Side-chain recognition between a minibinder and a Paenibacillus DUF2508 protein

The target was a DUF2508 domain-containing protein from Paenibacillus, possibly represented here by a single domain. Its site was largely helical, with aromatic and aliphatic side chains lying beside several acidic ones.

Target sequence: MVWWKWWNRRTREQQEQVVSEKMMLYREICAAKNDWENAHALFQEAVEADEVDYAIYMLEATEKRYDMLLKRAKRTNLSVLTLSA

Starting sequence of the 93-residue minibinder: SETLQDVLMEIREEMGPEGFMKFLRALREAKREVVESGGLTEEGIREFARDVVDAAKEYASPDTLKRFLRFFLRQKFGLSDEEIDRILEKVMN

Co-folded model of the target and the binder:
């Protein structure tokens, strides 16, 4: 196998891996946002004390996870606008 | 019309993620203290409201906090508007 064919294939595979990792991160962010929205709905509907406590715990947890994933996206220069549709 | 969820989102936008997480923890802790004190007395609920305001006052506007507390006290503690007005007057002024 000639060097230029090895080089071109290796570069393409690295680019494809980066795109795949960005797509996986984007999907995690979408899932985290959905869970975060569901936690807000739980809080809106909770009536009994234990239900309200559970909803607030869920808000705390989903807020933290969403924030963590958005910070990771910033470090990897992921734009949610490039993955919309 | 405006909901408790809508006002909570407004608090989040005003406080940012770090401030909002502290607010949520303070909200949960303040609620637990009132519930564990044996019945929802006006004095206990006033202390709850004071703790919530203290947790958010550096970041959230008084108007946003007042609207949040009104919804929360009405929907989660079942207070009348008159009871809420008395509590908010004491805590927010």
């Amino acid at each position: 196998m000639v060097w230029w064919k090895w080089w071109n294939r290796r570069t393409r595979e690295q680019q494809e891996q980066v795109v795949s990792e960005k797509m996986m991160l984007y999907r995690e962010i979408c899932a985290a946002k959905n869970d975060w929205e569901n936690a807000h709905a739980l809080f809106q509907e909770a009536v009994e004390a234990d239900e309200v406590d559970y909803a607030i715990y869920m808000l705390e947890a989903t807020e933290k996870r969403y924030d963590m994933l958005l910070k990771r996206a910033k470090r990897t220069n992921l734009s949610v606008l490039t993955l919309s549709a | 019309s405006e909901t408790l969820q809508d006002v909570l989102m407004e608090i989040r936008e005003e406080m940012g993620p770090e401030g909002f997480m502290k607010f949520l923890r303070a909200l949960r802790e303040a609620k637990r203290e009132v519930v564990e004190s044996g019945g929802l007395t006006e004095e206990g609920i006033r202390e709850f409201a004071r703790d919530v305001v203290d947790a958010a006052k550096e970041y959230a506007s008084p108007d946003t906090l007042k609207r949040f507390l009104r919804f929360f006290l009405r929907q989660k503690f079942g207070l009348s508007d008159e009871e809420i007005d008395r509590i908010l007057e004491k805590v927010m002024n």

All structures and binding outcomes were computed, and none was measured.

In the starting model, binder Leu4, Leu8, Leu27, Phe68 and Phe72 gathered around target Phe43. Binder Arg12, Arg28 and Lys31 formed salt bridges with target Glu63, Glu60 and Asp53, respectively, while binder Lys76 hydrogen-bonded to the target backbone. In each round, swaps were made in the best binder so far, the incumbent, and the variant was compared with it.

In round 1, the complex bearing p.Leu8Trp and p.Leu27Glu was predicted to be far looser than the incumbent's. Leu8, in binder helix 1, had rested against target His40 and Phe43, and Leu27, in helix 2, against target Phe43 and Ile56. The variant could not be placed reliably. Crowding by the indole or burial of the carboxylate could each have disturbed this nonpolar cluster.

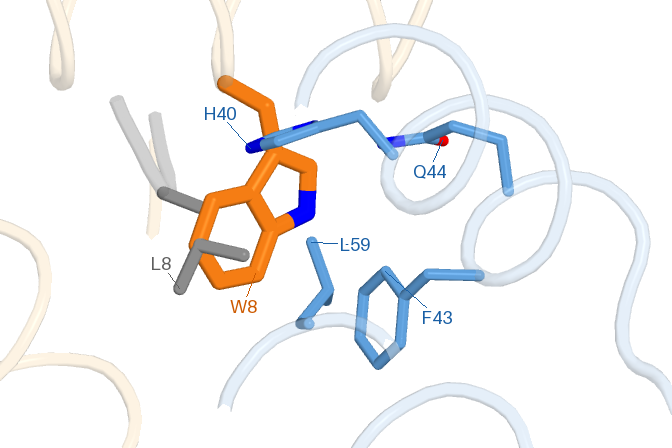
The p.Leu8Trp swap, with the old side chain in gray, the new one in orange, and target His40, Phe43, Gln44 and Leu59 in blue. In every panel, a dashed line is a polar contact in that particular model; the text follows the consensus of the predictions, so the two can differ.

Round 2 introduced p.Phe72Tyr, and predicted affinity worsened. Both rings lay against target Phe43 from binder helix 4, so the contacts did not explain the loss. The added hydroxyl may have been poorly accommodated in nonpolar surroundings.

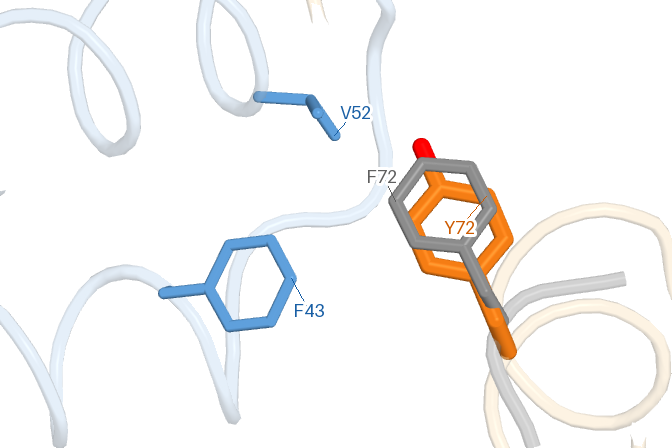
The p.Phe72Tyr swap beside target Phe43 and Val52.

In round 3, p.Leu4Ile with p.Phe72Met made the modelled binding weaker. Both new side chains still met target Phe43. Binder Ile4, in helix 1, touched target Gln44 but lacked the backbone hydrogen bond that Leu4 had made with it. Farther away, binder Lys31 lost its polar links to target Ala49 and Asp53, suggesting a shift in seating that could not be assigned to either swap alone.

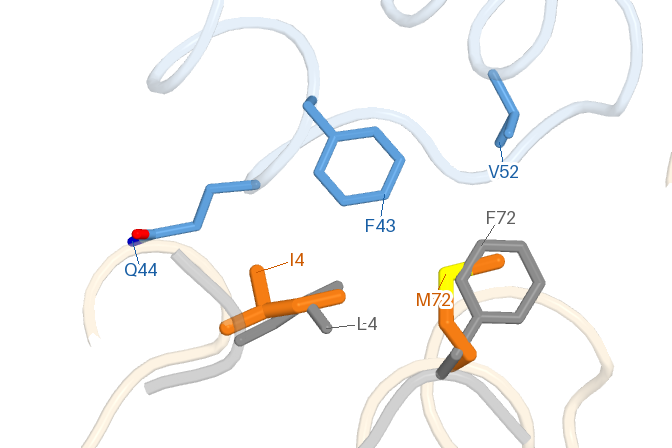
The p.Leu4Ile and p.Phe72Met swaps with target Phe43, Gln44 and Val52.

With p.Met21Phe and p.Arg25Leu in round 4, the complex was expected to be much looser. On binder helix 2, Met21 had lain against target Glu63 and Lys64, while Arg25 only grazed target Glu60. No dependable arrangement emerged for the variant. A rigid ring may have fitted poorly, and losing a positive charge near acidic residues may have added to the cost.

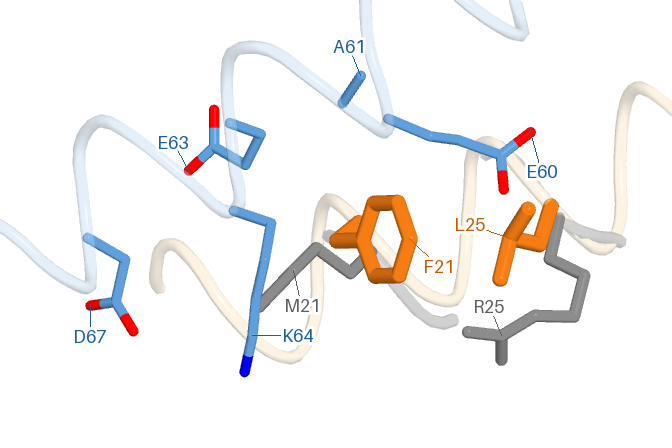
The p.Met21Phe and p.Arg25Leu variant laid onto the earlier pose, near target Glu60, Glu63, Lys64 and Asp67.

Round 5 brought p.Arg12Lys, and computed affinity fell sharply. Arg12, in binder helix 1, had both leaned on target Trp36 and paired with target Glu63. With lysine, the binder's position became uncertain. Since the charge was retained, the reach and flat guanidinium group of arginine probably mattered.

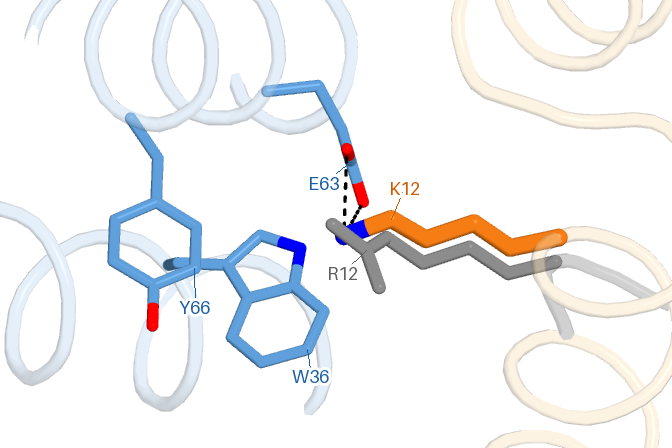
The p.Arg12Lys swap with target Trp36, Glu63 and Tyr66.

In round 6, p.Met21Trp made predicted binding far worse. The tryptophan touched target Glu60 and hydrogen-bonded to its backbone, but gave up methionine's contacts with target Glu63 and Lys64. Binder Phe68 also parted from target Phe43. Together with round 4, this suggested that a slender, flexible chain suited the position better than an aromatic ring.

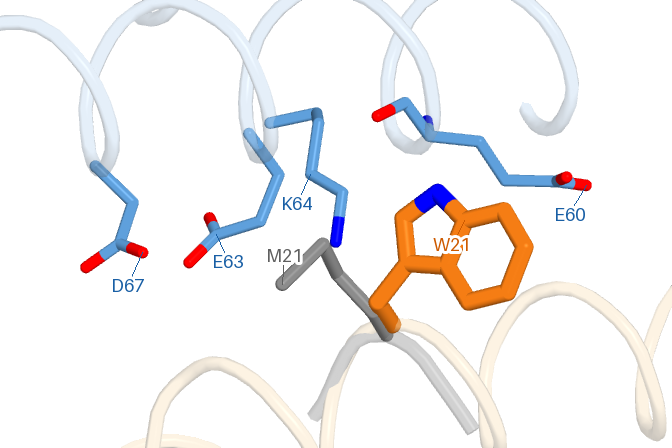
The p.Met21Trp swap among target Glu60, Glu63, Lys64 and Asp67.

The round 7 complex, carrying p.Arg28Lys and p.Lys76Gln, was modelled as far looser. Arg28, in binder helix 2, had contacted target Ile56, hydrogen-bonded to target Tyr57 and paired with target Glu60. Lys76, in binder helix 4, had bonded to the backbone of target Phe43, Gln44 and Ala46. The variant found no convincing placement. Either the shorter reach at position 28 or the missing charge at 76 might have been responsible.

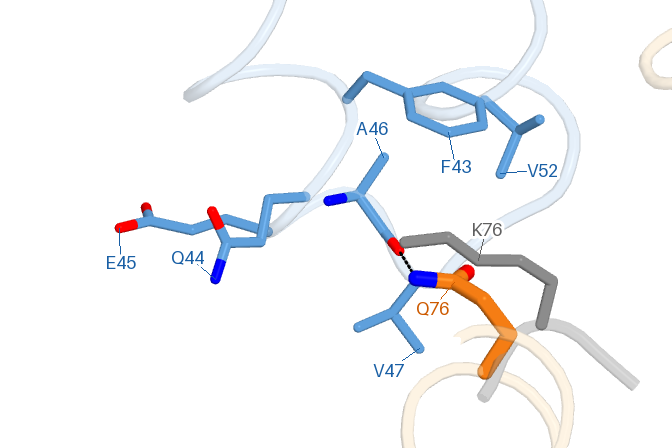
The p.Lys76Gln swap near target Phe43, Gln44, Glu45 and Ala46.

Round 8 combined p.Leu8Met and p.Leu27Gln, and predicted affinity dropped steeply. The binder leucines that had flanked target Phe43 were again replaced, and the new contacts could not be established. Neither great bulk nor charge was introduced this time, which suggested that leucine's shape or nonpolar character mattered at one or both positions.

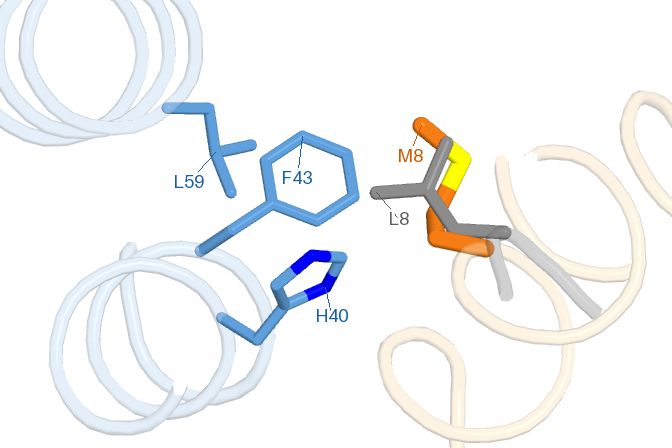
The p.Leu8Met swap, overlaid on the earlier pose, with target His40, Phe43 and Leu59.

In round 9, p.Val35Ile left computed binding about the same. Val35, in binder helix 2, had only brushed target Ala49, and isoleucine made no lasting contact. Binder Lys31 and Lys76 gained contact with target Ala49 and Val52, respectively, without evident benefit. This peripheral swap was not kept.

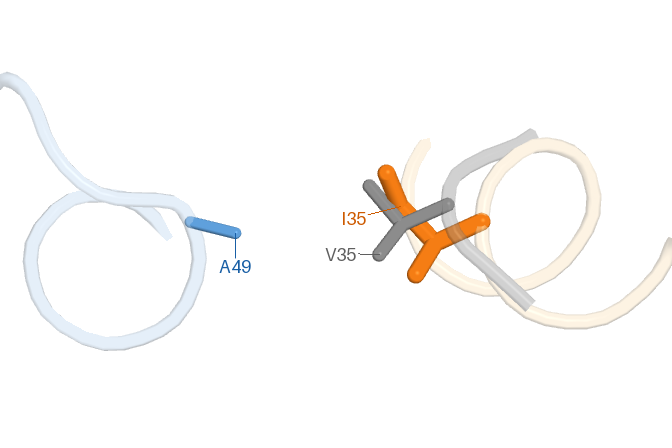
The p.Val35Ile swap beside target Ala49.

The complex bearing p.Leu27Val in round 10 was predicted to be looser than with the incumbent, still the starting design. Leucine had reached both target Phe43 and Ile56, whereas valine scarcely reached Ile56. Nonpolar character alone was apparently insufficient without the length to span the gap.

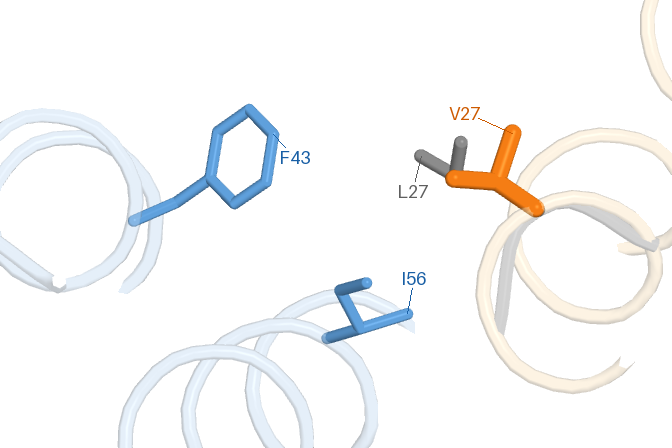
The p.Leu27Val swap with target Phe43 and Ile56.

Round 11 introduced p.Lys31Phe, and predicted affinity improved. Lys31, in binder helix 2, had touched target Val52, bonded to the backbone of target Ala49 and paired with target Asp53. Phenylalanine gave up the polar links and settled against Ala49 and Val52, small nonpolar residues well suited to a ring.

The neighbouring charges also changed partners. Binder Arg28 lost its hydrogen bond to target Tyr57 and moved its salt bridge from target Glu60 to Asp53. Binder Arg25 took over Glu60, and binder Arg32 came against Asp53. The gain plausibly came from covering a nonpolar patch while arginines kept both acids paired. This variant became the incumbent.

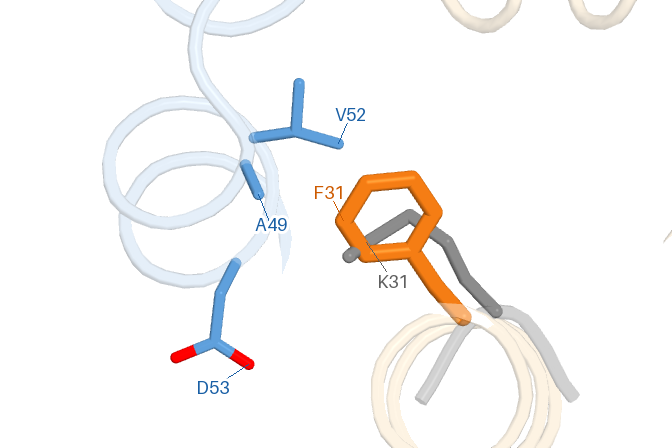
The p.Lys31Phe swap with target Ala49, Val52 and Asp53.

In round 12, p.Lys76Arg made modelled binding worse than that of the new incumbent. Arginine lay against target Val52 and lost lysine's hydrogen bonds to the backbone of target Phe43, Gln44 and Ala46. A backbone hydrogen bond gained between binder Leu4 and target Gln44 did not compensate. The compact ammonium group probably fitted the cluster of carbonyls better than a broad guanidinium.

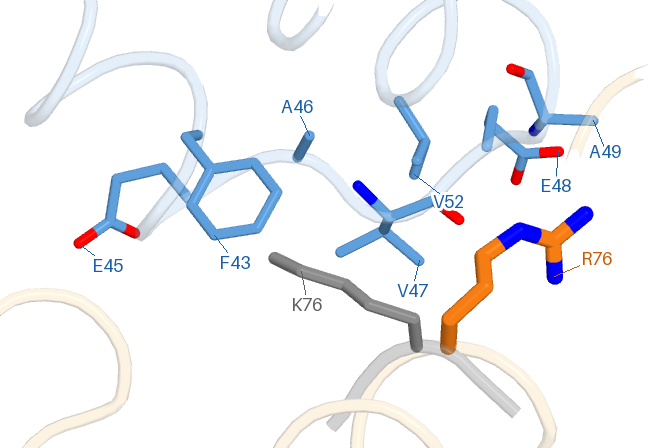
The p.Lys76Arg swap near target Phe43, Ala46 and Val52.

With p.Leu24Tyr and p.Lys76Trp in round 13, the complex was expected to be far looser. Leu24, in binder helix 2, had sat against target Leu59 and Glu60, and the variant yielded no trustworthy pose. Tyrosine may have been too large there, and tryptophan could hardly reproduce lysine's backbone bonds, but the effects were not separable.

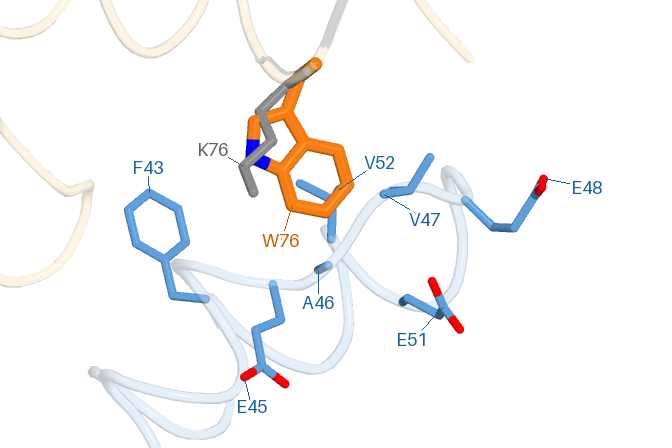
The p.Lys76Trp swap, superposed on the earlier pose, near target Phe43, Ala46, Glu51 and Val52.

Round 14 tested p.Leu24Trp, and computed affinity worsened greatly. The indole kept leucine's contacts with target Leu59 and Glu60 and extended to target Phe43 and Ile56, while binder Lys76 also gained contact with Phe43. However, binder Gln5 lost its backbone hydrogen bond with target Gln44, and binder Arg12 left target Trp36. The larger side chain may have gained local contact by levering helix 1 out of place.

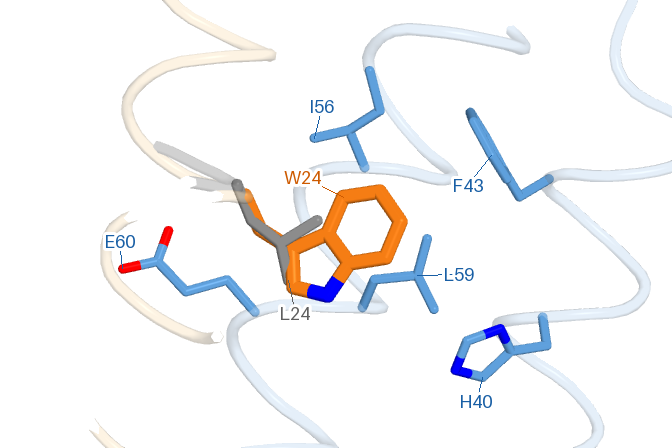
The p.Leu24Trp swap among target Phe43, Ile56, Leu59 and Glu60.

In round 15, p.Phe68Val made predicted binding much weaker. Phe68 had reached from binder helix 4 to target Phe43, whereas valine held no steady contact with the target. Although binder Leu4 gained a backbone hydrogen bond with target Gln44, removing the ring probably left a hollow in the nonpolar cluster.

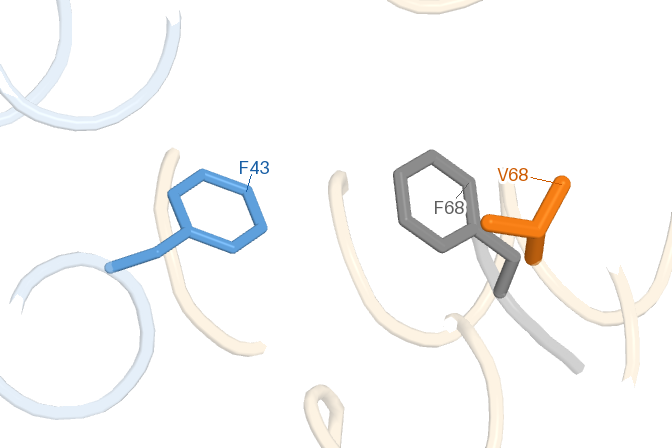
The p.Phe68Val swap beside target Phe43.

The round 16 complex, bearing p.Arg12Tyr, was modelled as far looser. Tyrosine still met target Trp36 but lost target Glu63, and the salt bridge between binder Arg25 and target Glu60 also disappeared. Contacts gained by binder Leu4 and Leu27 with target Gln44 and Phe43 did not offset this. Lysine had offered charge and tyrosine a flat face, and the position seemed to need both.

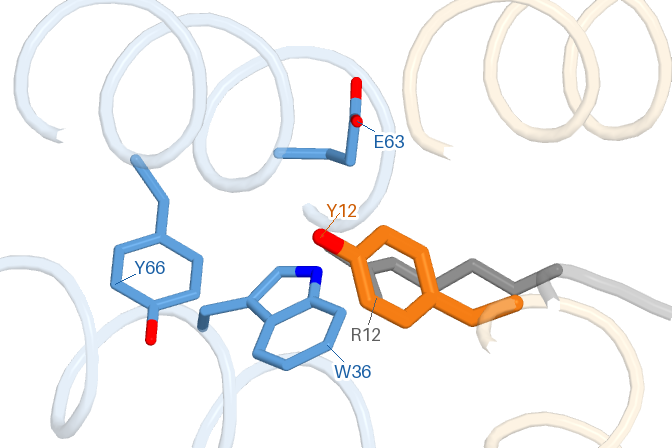
The p.Arg12Tyr swap with target Trp36, Glu63 and Tyr66.

Round 17 brought p.Phe68Ile, and predicted affinity fell heavily. Like valine, isoleucine failed to maintain contact with target Phe43. Binder Arg25 traded its salt bridge with target Glu60 for a backbone hydrogen bond, and binder Leu4 again bonded to target Gln44. Neither branched aliphatic residue appeared able to replace the reach and surface of the ring.

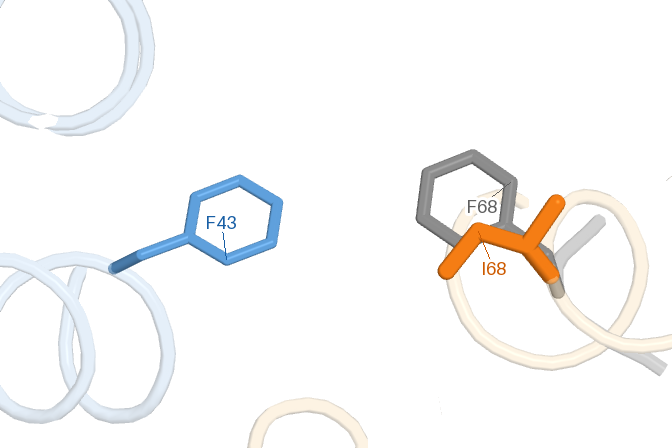
The p.Phe68Ile swap beside target Phe43.

In round 18, p.Pro17Ser with p.Lys66Arg made predicted binding better, and both were kept. Pro17, in binder helix 2, had only skimmed target Glu63 and Asp67, whereas serine hydrogen-bonded to Glu63 and rested against Asp67. Position 66, in binder helix 4, had no persistent target contact before or after. A small hydrogen-bond donor beside a carboxylate offered a plausible explanation, although neither swap was tested alone.

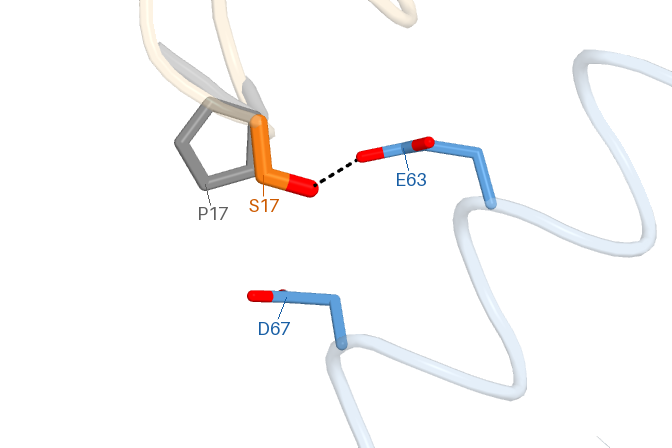
The p.Pro17Ser swap with target Glu63 and Asp67.

The best design overall carried p.Pro17Ser, p.Lys31Phe and p.Lys66Arg. It was predicted to bind far better than the starting design, with a confidently modelled interface that also included salt bridges from binder Glu18 to target Lys71 and from binder Arg32 to target Asp53.

Final sequence: SETLQDVLMEIREEMGSEGFMKFLRALREAFREVVESGGLTEEGIREFARDVVDAAKEYASPDTLRRFLRFFLRQKFGLSDEEIDRILEKVMN

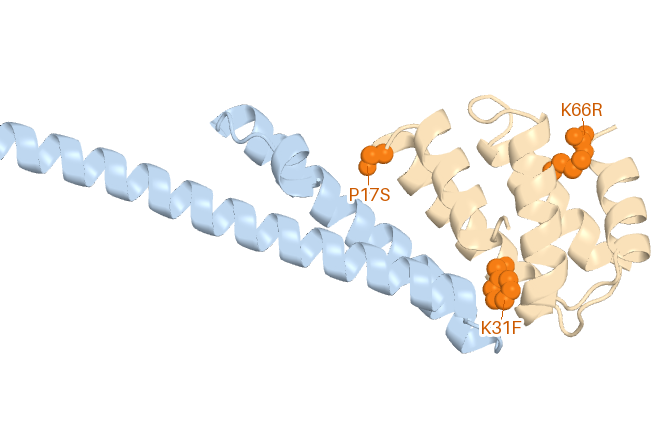
The whole final complex, with the target in pale blue, the binder in pale orange and the side chains that differ from the start as orange spheres.

The predictions favored a closely fitted nonpolar cluster around target Phe43 and Ile56, with phenylalanine at binder positions 68 and 72 and leucine at 27. Leucine at 4 and 8 was supported only by paired swaps. They also favored phenylalanine at binder position 31 over target Ala49 and Val52, with binder arginines 25, 28 and 32 serving target Glu60 and Asp53. Among the polar contacts, they preferred arginine at binder position 12 for target Trp36 and Glu63, lysine at 76 for the target backbone and, less certainly, serine at 17 for target Glu63. They disfavored large aromatics in place of binder Met21 and Leu24, shorter or more polar side chains in the cluster, and even exchanges between lysine and arginine at binder positions 12 and 76.